Nanobody design against a phage SWIM-type domain protein

The target was a SWIM-type domain-containing protein from an uncultured Caudovirales phage, possibly just one domain of it. Its site combined an extended loop with a helical surface bearing acidic and hydrophobic side chains. All structures and binding outcomes here were predicted from modeled complexes, not measured.

Target sequence: MKDVTMGIEWRTVQLFLEVDGVCEVEIDADNNSKVRCTCKSFSTVARCKHVKHVKKSMSENGGNYSISIPENVDEEEAFAAMGDTKLFRDFIIKYGKVEVLD

Starting nanobody: QVQLVESVGGLVQPGDSLRLSCAASGPNFSVLGLAWFRQVPGKEREFVSHINWNGKTYYADSVEGRFTISRDSAKRTVYLQMNTLAPEDTAAYYCAASNLIFMNPYRESEYNSWGQGTLVTVSS

Folding the sequences together gives this model.
């Protein structure tokens, strides 16, 4: 869903498994400098280990969070997902790897 | 796995033009990041150009304005049009592909499929 008040279109780039469920780290579709997470810690204090992990990976990769496209995906589905943040979230949920942090 | 095969390169004179092509086989061509790199023997392989899934292009400063990358999804082919060639453009040219989303197009390590290379010689 687009944030109408800020104009930010968030895309899910990484899933993390925690005791109480799955957390999603999202990056602004137009600007890699804005990163958030759906976890309770982030909603409470705007900081969490998930965002820290993703930001560290980005800093080591020139500001980008790279995501591999699995060979077993449908090409039309992948192409459509790359152009639409809602479809991209569905794509990441379906095909993405879920990480577990210590 | 994507397999990449470059066209035959060539020997040309300074000021000439040459077009390289690279045929891709394997999955997901339309969503790949595609690039050309080049290497002069004894030097590190260097970035030349990249085209993203959405058609955005990137160029090394040394070739911008002279080289054009493009692709044809129906033919599953990426092209490098090289204009105003100079002796310093002499190199082995490599086609490269990445299955990474949001990759750094300039970084050689982000590309996971490579062609065998093709020699372009611009006479001095």
């Amino acid at each position: 869903m687009k944030d109408v008040t800020m104009g930010i279109e968030w895309r899910t780039v990484q899933l993390f498994l925690e005791v109480d469920g799955v957390c999603e780290v999202e990056i602004d579709a137009d600007n890699n400098s804005k990163v958030r997470c759906t976890c309770k810690s982030f909603s409470t204090v705007a900081r969490c280990k998930h965002v820290k992990h993703v930001k560290k990976s980005m800093s080591e990769n020139g500001g980008n969070y790279s995501i591999s496209i699995p060979e077993n995906v449908d090409e039309e589905e992948a192409f459509a997902a790359m152009g639409d943040t809602k479809l991209f979230r569905d794509f990441i949920i379906k095909y993405g790897k879920v990480e577990v942090l210590d | 796995q994507v397999q990449l095969v470059e066209s035959v390169g060539g020997l040309v004179q300074p000021g000439d033009s040459l077009r390289l092509s690279c045929a891709a086989s394997g999955p997901n061509f339309s969503v790949l990041g595609l690039a050309w790199f080049r290497q002069v023997p004894g030097k590190e392989r260097e970035f030349v150009s990249h085209i993203n899934w959405n058609g955005k292009t990137y160029y090394a400063d040394s070739v911008e304005g002279r080289f054009t990358i493009s692709r044809d999804s129906a033919k599953r082919t990426v092209y490098l049009q090289m204009n105003t060639l100079a002796p310093e453009d002499t190199a082995a040219y490599y086609c490269a592909a990445s299955n990474l989303i949001f990759m750094n197009p300039y970084r050689e390590s982000e590309y996971n499929s490579w062609g065998q290379g093709t020699l372009v010689t611009v006479s001095s």

Numbering runs sequentially along each chain, not by an antibody scheme. The starting nanobody laid CDR3 along the target's loop around Ile67, set CDR1 against Glu75 and rested CDR2 on Phe79 and Met82. All swaps were in the nanobody, and each mutant was built on and compared with the incumbent, the best design so far.

The first mutant was Ser30Arg/Trp53Tyr. Ser30 in CDR1 had hydrogen-bonded to the target's Glu75, and Trp53 in CDR2 had packed against its Phe79 and Met82. The pair ranked higher and became the incumbent. Arg30 lay against Glu75 and Phe79 and formed a salt bridge with Glu76, while Tyr53 kept the Met82 contact and hydrogen-bonded to its backbone. Either the complementary charge or the added hydroxyl could have helped.

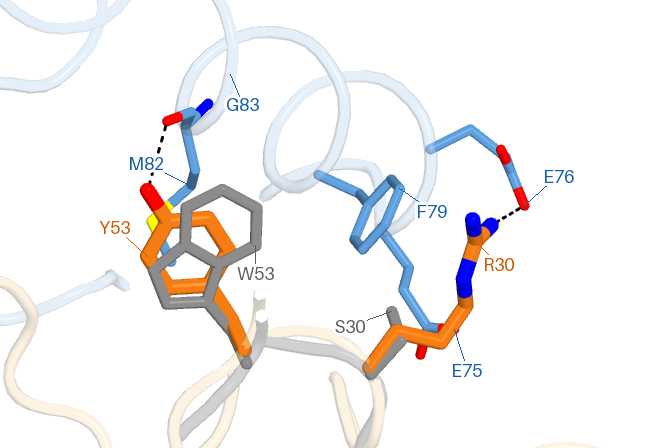
Ser30Arg/Trp53Tyr near the target's Glu75, Glu76, Phe79 and Met82, with old side chains gray, new ones orange and target residues blue. In every panel, a dashed line is a polar contact in that particular model; the discussion ignores those that don't recur across predictions.

Tyr53Leu/Phe102Tyr changed that tyrosine along with Phe102 in CDR3, which had touched the target's Arg11, Ile67 and Phe88. By the model, this mutant was much less likely to bind. Leu53 could not hydrogen-bond to Met82 through its side chain, and Tyr102 lost Ile67 while gaining a backbone bond to Asn64. Either loss may have mattered.

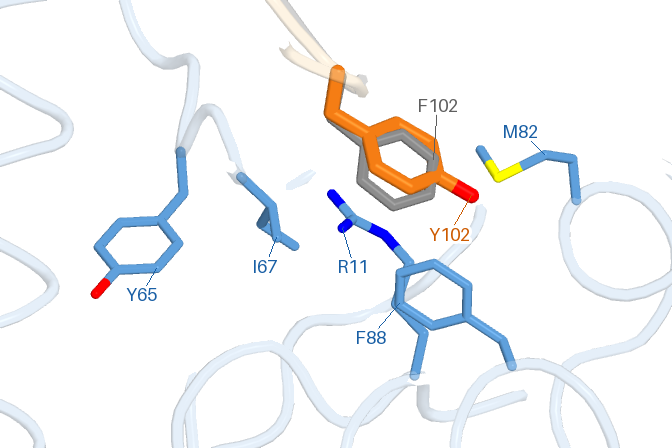
Phe102Tyr beside the target's Arg11, Ile67 and Phe88.

Phe102Arg replaced the same ring on its own. It ranked higher and was carried forward. Arg102 lay against the target's Val13 and Ile27, hydrogen-bonded to Asn32 and the Asp28 backbone, and bonded to Asn64 through its own backbone. Its long chain and polar tip apparently reached partners unavailable to phenylalanine.

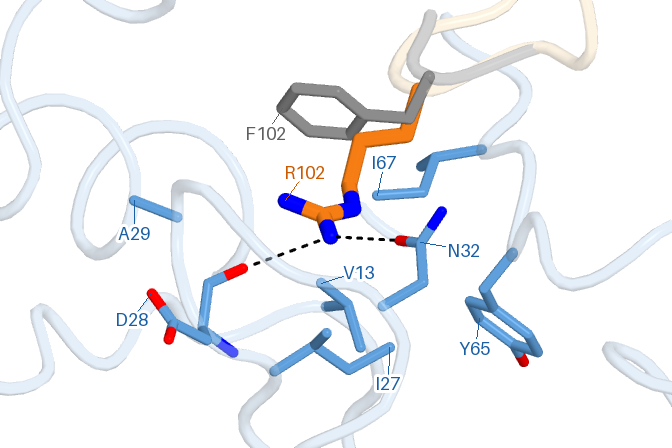
Phe102Arg among the target's Val13, Ile27, Asp28 and Asn32.

Asn104Thr altered a CDR3 residue that had touched the target's Asn64 and hydrogen-bonded to the Asn61 backbone. The ranking fell sharply, and no reliable pose emerged. A shorter, branched side chain may have fitted this polar loop poorly.

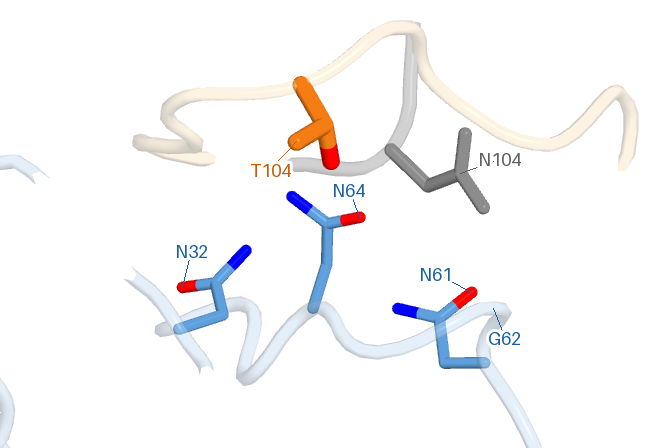
Asn104Thr laid onto the earlier design's pose, near the target's Asn61 and Asn64.

In Arg30Gly/Arg107Gly, Arg30 had rested on the target's Glu75 and Phe79, and Arg107 in CDR3 had hydrogen-bonded to Asn61 and the Glu60 backbone. The model judged binding far less likely and could not place the nanobody confidently. Lost side chains and looser loops were plausible causes, but the swaps could not be separated.

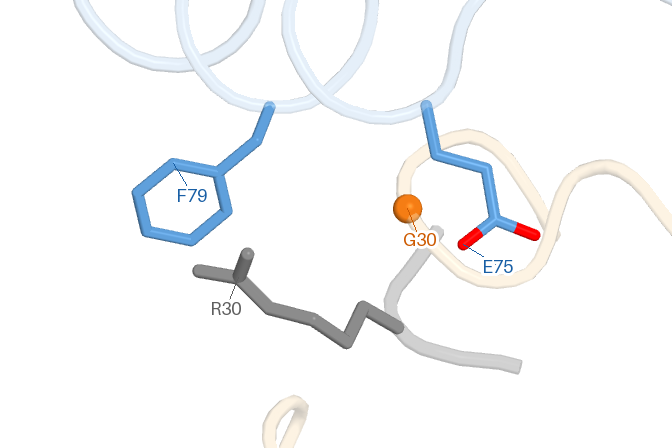
Arg30Gly beside the target's Glu75 and Phe79.

Leu100Arg changed a CDR3 residue lying over the target's Ser66 and Ser68. The ranking was essentially unchanged, so the incumbent stayed. Arg100 hydrogen-bonded to Ser66 and touched Ile67, suggesting that polar contact could substitute for leucine's packing here.

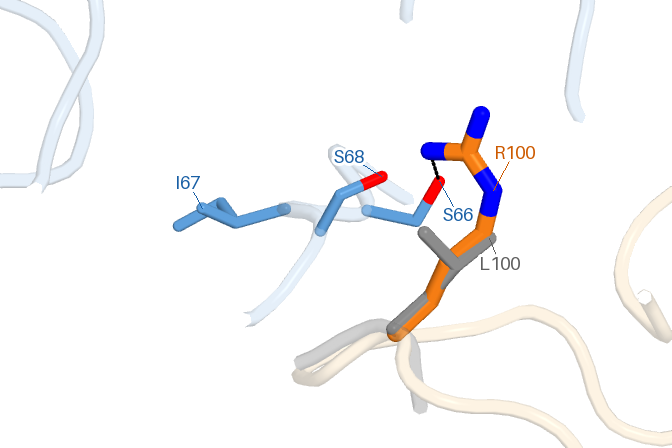
Leu100Arg over the target's Ser66, Ile67 and Ser68.

Leu100Ala/Asn104Thr shortened that leucine and again replaced the asparagine beside the target's Asn61 and Asn64. It ranked far lower, with no dependable pose. Asn104Thr had done the same alone, so this revealed little about alanine.

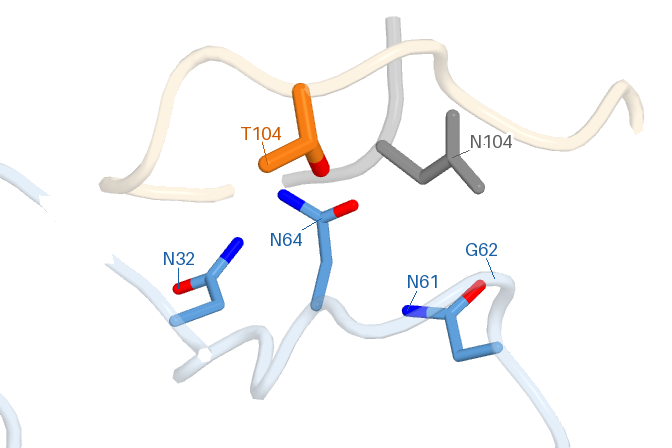
Asn104Thr laid onto the earlier design's pose, with the target's Asn61, Gly62 and Asn64.

Phe29Leu changed a CDR1 residue whose only contact was a backbone hydrogen bond to the target's Glu75. Binding became much less likely in the model, and the pose was uncertain. The contacts did not explain this, though the ring may have supported CDR1 from within the nanobody.

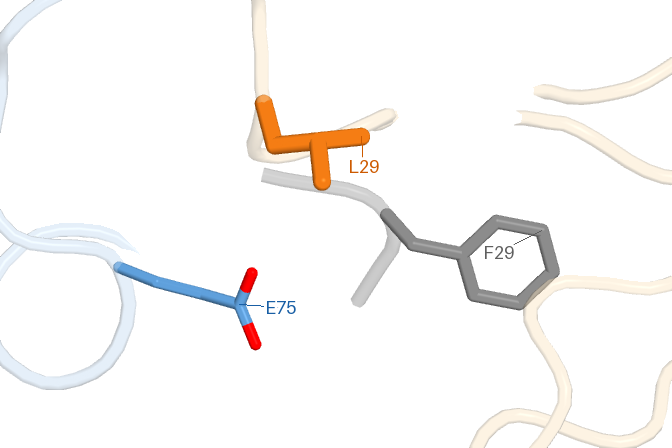
Phe29Leu laid onto the earlier design's pose, near the target's Glu75.

Tyr53Arg replaced the ring that packed against the target's Met82 and bonded to its backbone. This mutant ranked well below the incumbent and had no convincing pose. A flexible, charged chain probably suited that hydrophobic patch poorly.

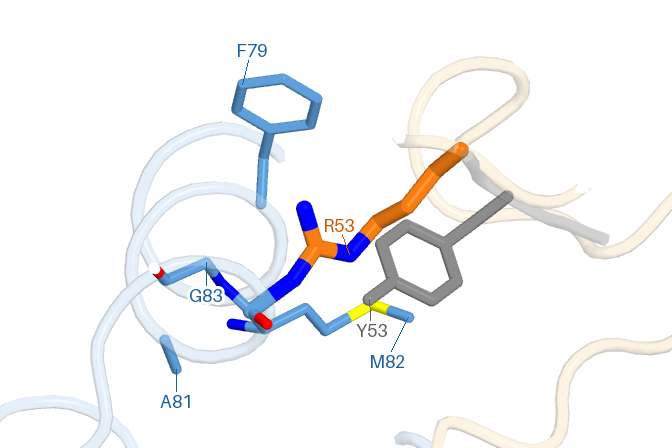
Tyr53Arg near the target's Phe79, Met82 and Gly83.

Asn104Pro returned to the residue facing the target's Asn61 and Asn64. The model rated it far less likely to bind and left its placement unresolved. Proline removed the side-chain amide and may also have distorted CDR3.

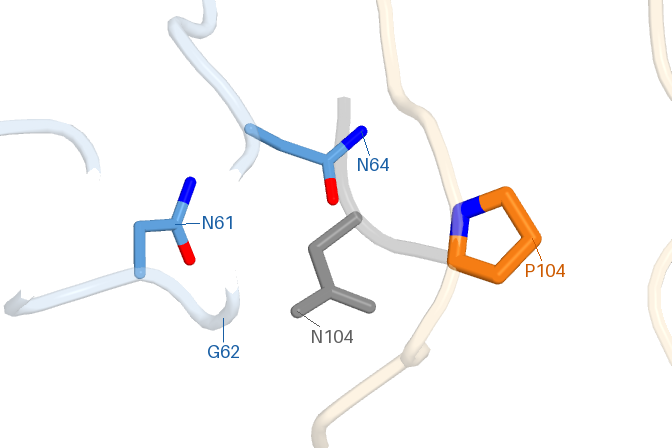
Asn104Pro laid onto the earlier design's pose, beside the target's Asn61, Gly62 and Asn64.

Ile101Met changed the CDR3 residue that paired backbones with the target's Ile67 and nestled among Ile67, Ile69, Phe88 and Phe91. It ranked far lower. Met101 kept those contacts and added Met82, so its own contacts offered no explanation. The nanobody's Arg102 and Asn104 lost their bonds to the Asp28 and Asn61 backbones, hinting that the longer side chain had shifted the loop.

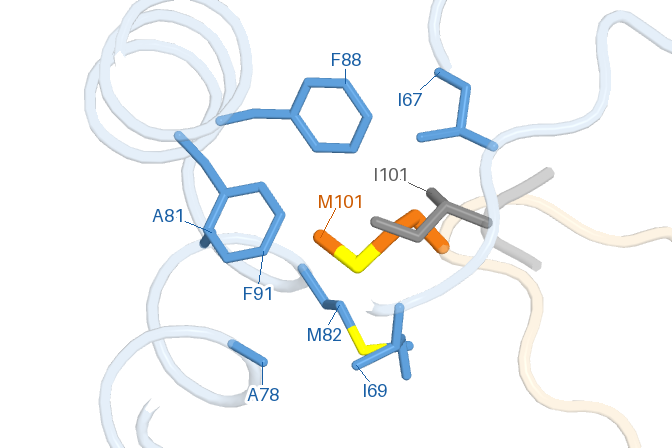
Ile101Met among the target's Ile67, Ile69, Met82, Phe88 and Phe91.

Asn104Trp put a large ring in place of the amide near the target's Asn61 and Asn64. The predicted chance of binding dropped steeply. Trp104 made no consistent target contact, and the nanobody's Tyr53 traded its bond to Met82 for one to Arg11. With threonine, proline and tryptophan all faring badly, the position seemed to need asparagine's particular shape and polarity.

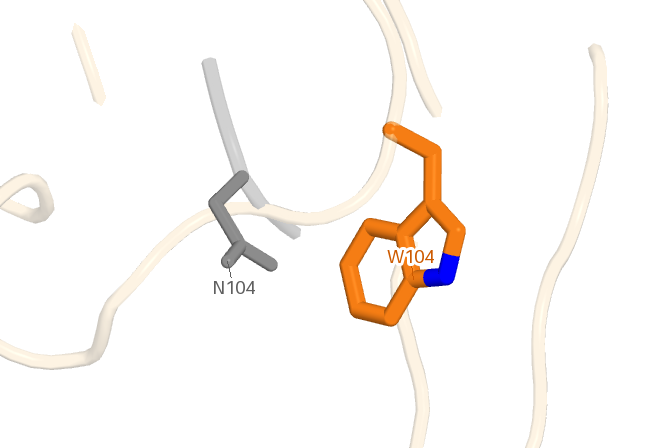
Asn104Trp with the old binder laid onto the new pose and no target residue close enough to draw.

Ile101Gly/Arg107Thr removed the isoleucine from the target's hydrophobic cluster and replaced the arginine bonded to its Glu60 and Asn61. The mutant ranked much lower and lacked a trustworthy pose. Emptying the cluster was a likely cause, although Thr107 may have contributed.

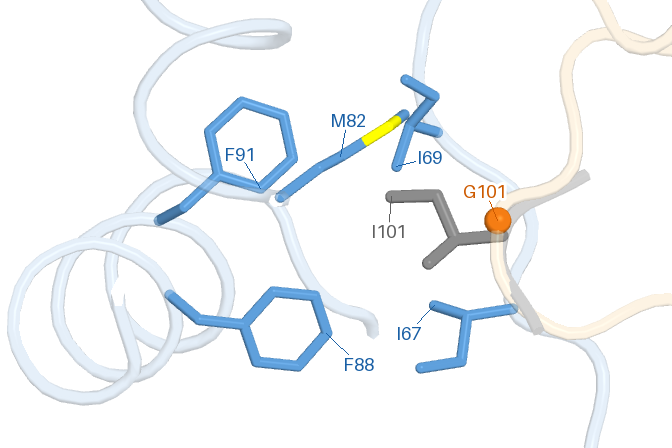
Ile101Gly laid onto the earlier design's pose, among the target's Ile67, Ile69, Phe88 and Phe91.

Leu100Ser revisited the leucine over the target's Ser66 and Ser68. It was about as likely to bind, by the model, and was not kept. Ser100 hydrogen-bonded to both serines. As with arginine, polar contacts apparently made an even trade.

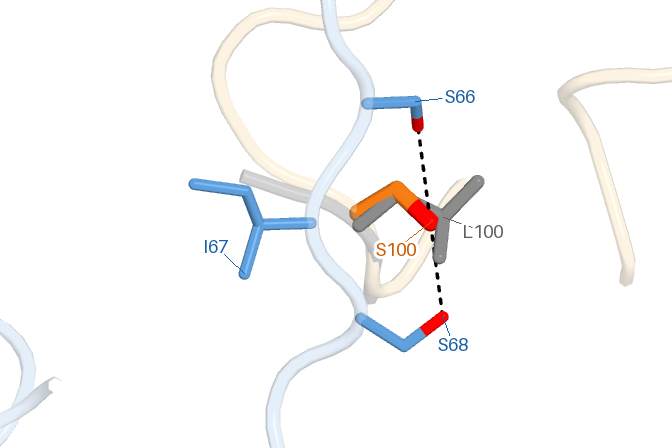
Leu100Ser beside the target's Ser66, Ile67 and Ser68.

In Asn28Leu/Arg107Asn, Asn28 in CDR1 had contacted the target's Glu75 and hydrogen-bonded to the Glu71 and Val73 backbones, while Arg107 had engaged Glu60 and Asn61. This pair ranked higher and became the incumbent. Leu28 packed against Ile69, Glu71 and Glu75, keeping its backbone bond to Glu75, and Asn107 retained a bond to Asn61. The nanobody's framework Arg76 gained a salt bridge to Glu75, while its Asn104 lost the Asn61 bond. Hydrophobic packing by Leu28 may have helped, but neither swap was tested alone.

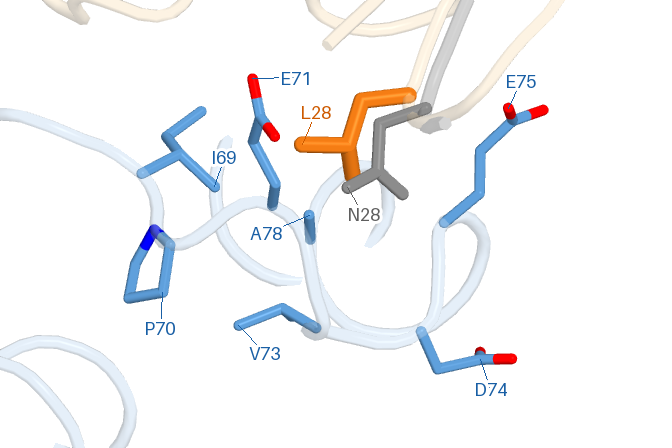
Asn28Leu among the target's Ile69, Glu71, Val73 and Glu75.

Phe29Leu/Arg30Lys changed the phenylalanine whose backbone bonded to the target's Glu75 and the arginine engaging its Glu75, Glu76 and Phe79. The ranking dropped far below the incumbent's, with no credible pose. Phe29Leu had already been damaging alone, leaving lysine's effect unknown.

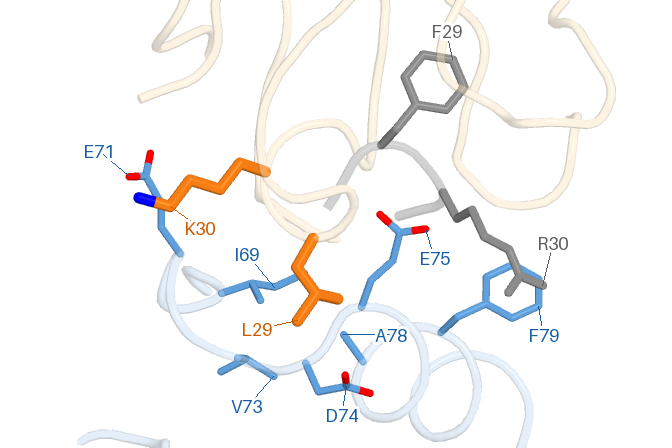
Phe29Leu/Arg30Lys laid onto the earlier design's pose, near the target's Glu75, Ala78 and Phe79.

The best design carried Asn28Leu/Ser30Arg/Trp53Tyr/Phe102Arg/Arg107Asn. It ranked far above the start, and its interface was predicted with confidence.

Final nanobody: QVQLVESVGGLVQPGDSLRLSCAASGPLFRVLGLAWFRQVPGKEREFVSHINYNGKTYYADSVEGRFTISRDSAKRTVYLQMNTLAPEDTAAYYCAASNLIRMNPYNESEYNSWGQGTLVTVSS

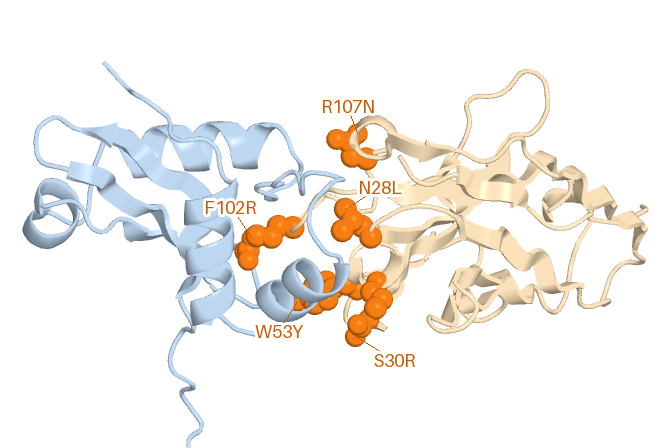
The final complex, with the target pale blue, the binder pale orange and side chains that differ from the start as orange spheres.

The predictions favored a CDR3 paired with the backbone of the target's Ile67 and Ile69, with the nanobody's Ile101 in the hydrophobic cluster, Arg102 reaching toward the target's Asp28 and Asn32, and Asn104 beside its Asn64. Nanobody position 100 accepted leucine, arginine or serine, and position 107 bonded to the target's Asn61 as either arginine or asparagine. Along the helix, the favored nanobody had hydrophobic Leu28 and Val31, aromatic Phe29, positive Arg30 near the target's Glu75 and Glu76, and Tyr53 on its Met82, although the gains at 28, 30, 53 and 107 came only in pairs. The model disfavored leucine at 29, arginine at 53, methionine at 101 and every replacement tried at 104, as well as both mutants that introduced glycine.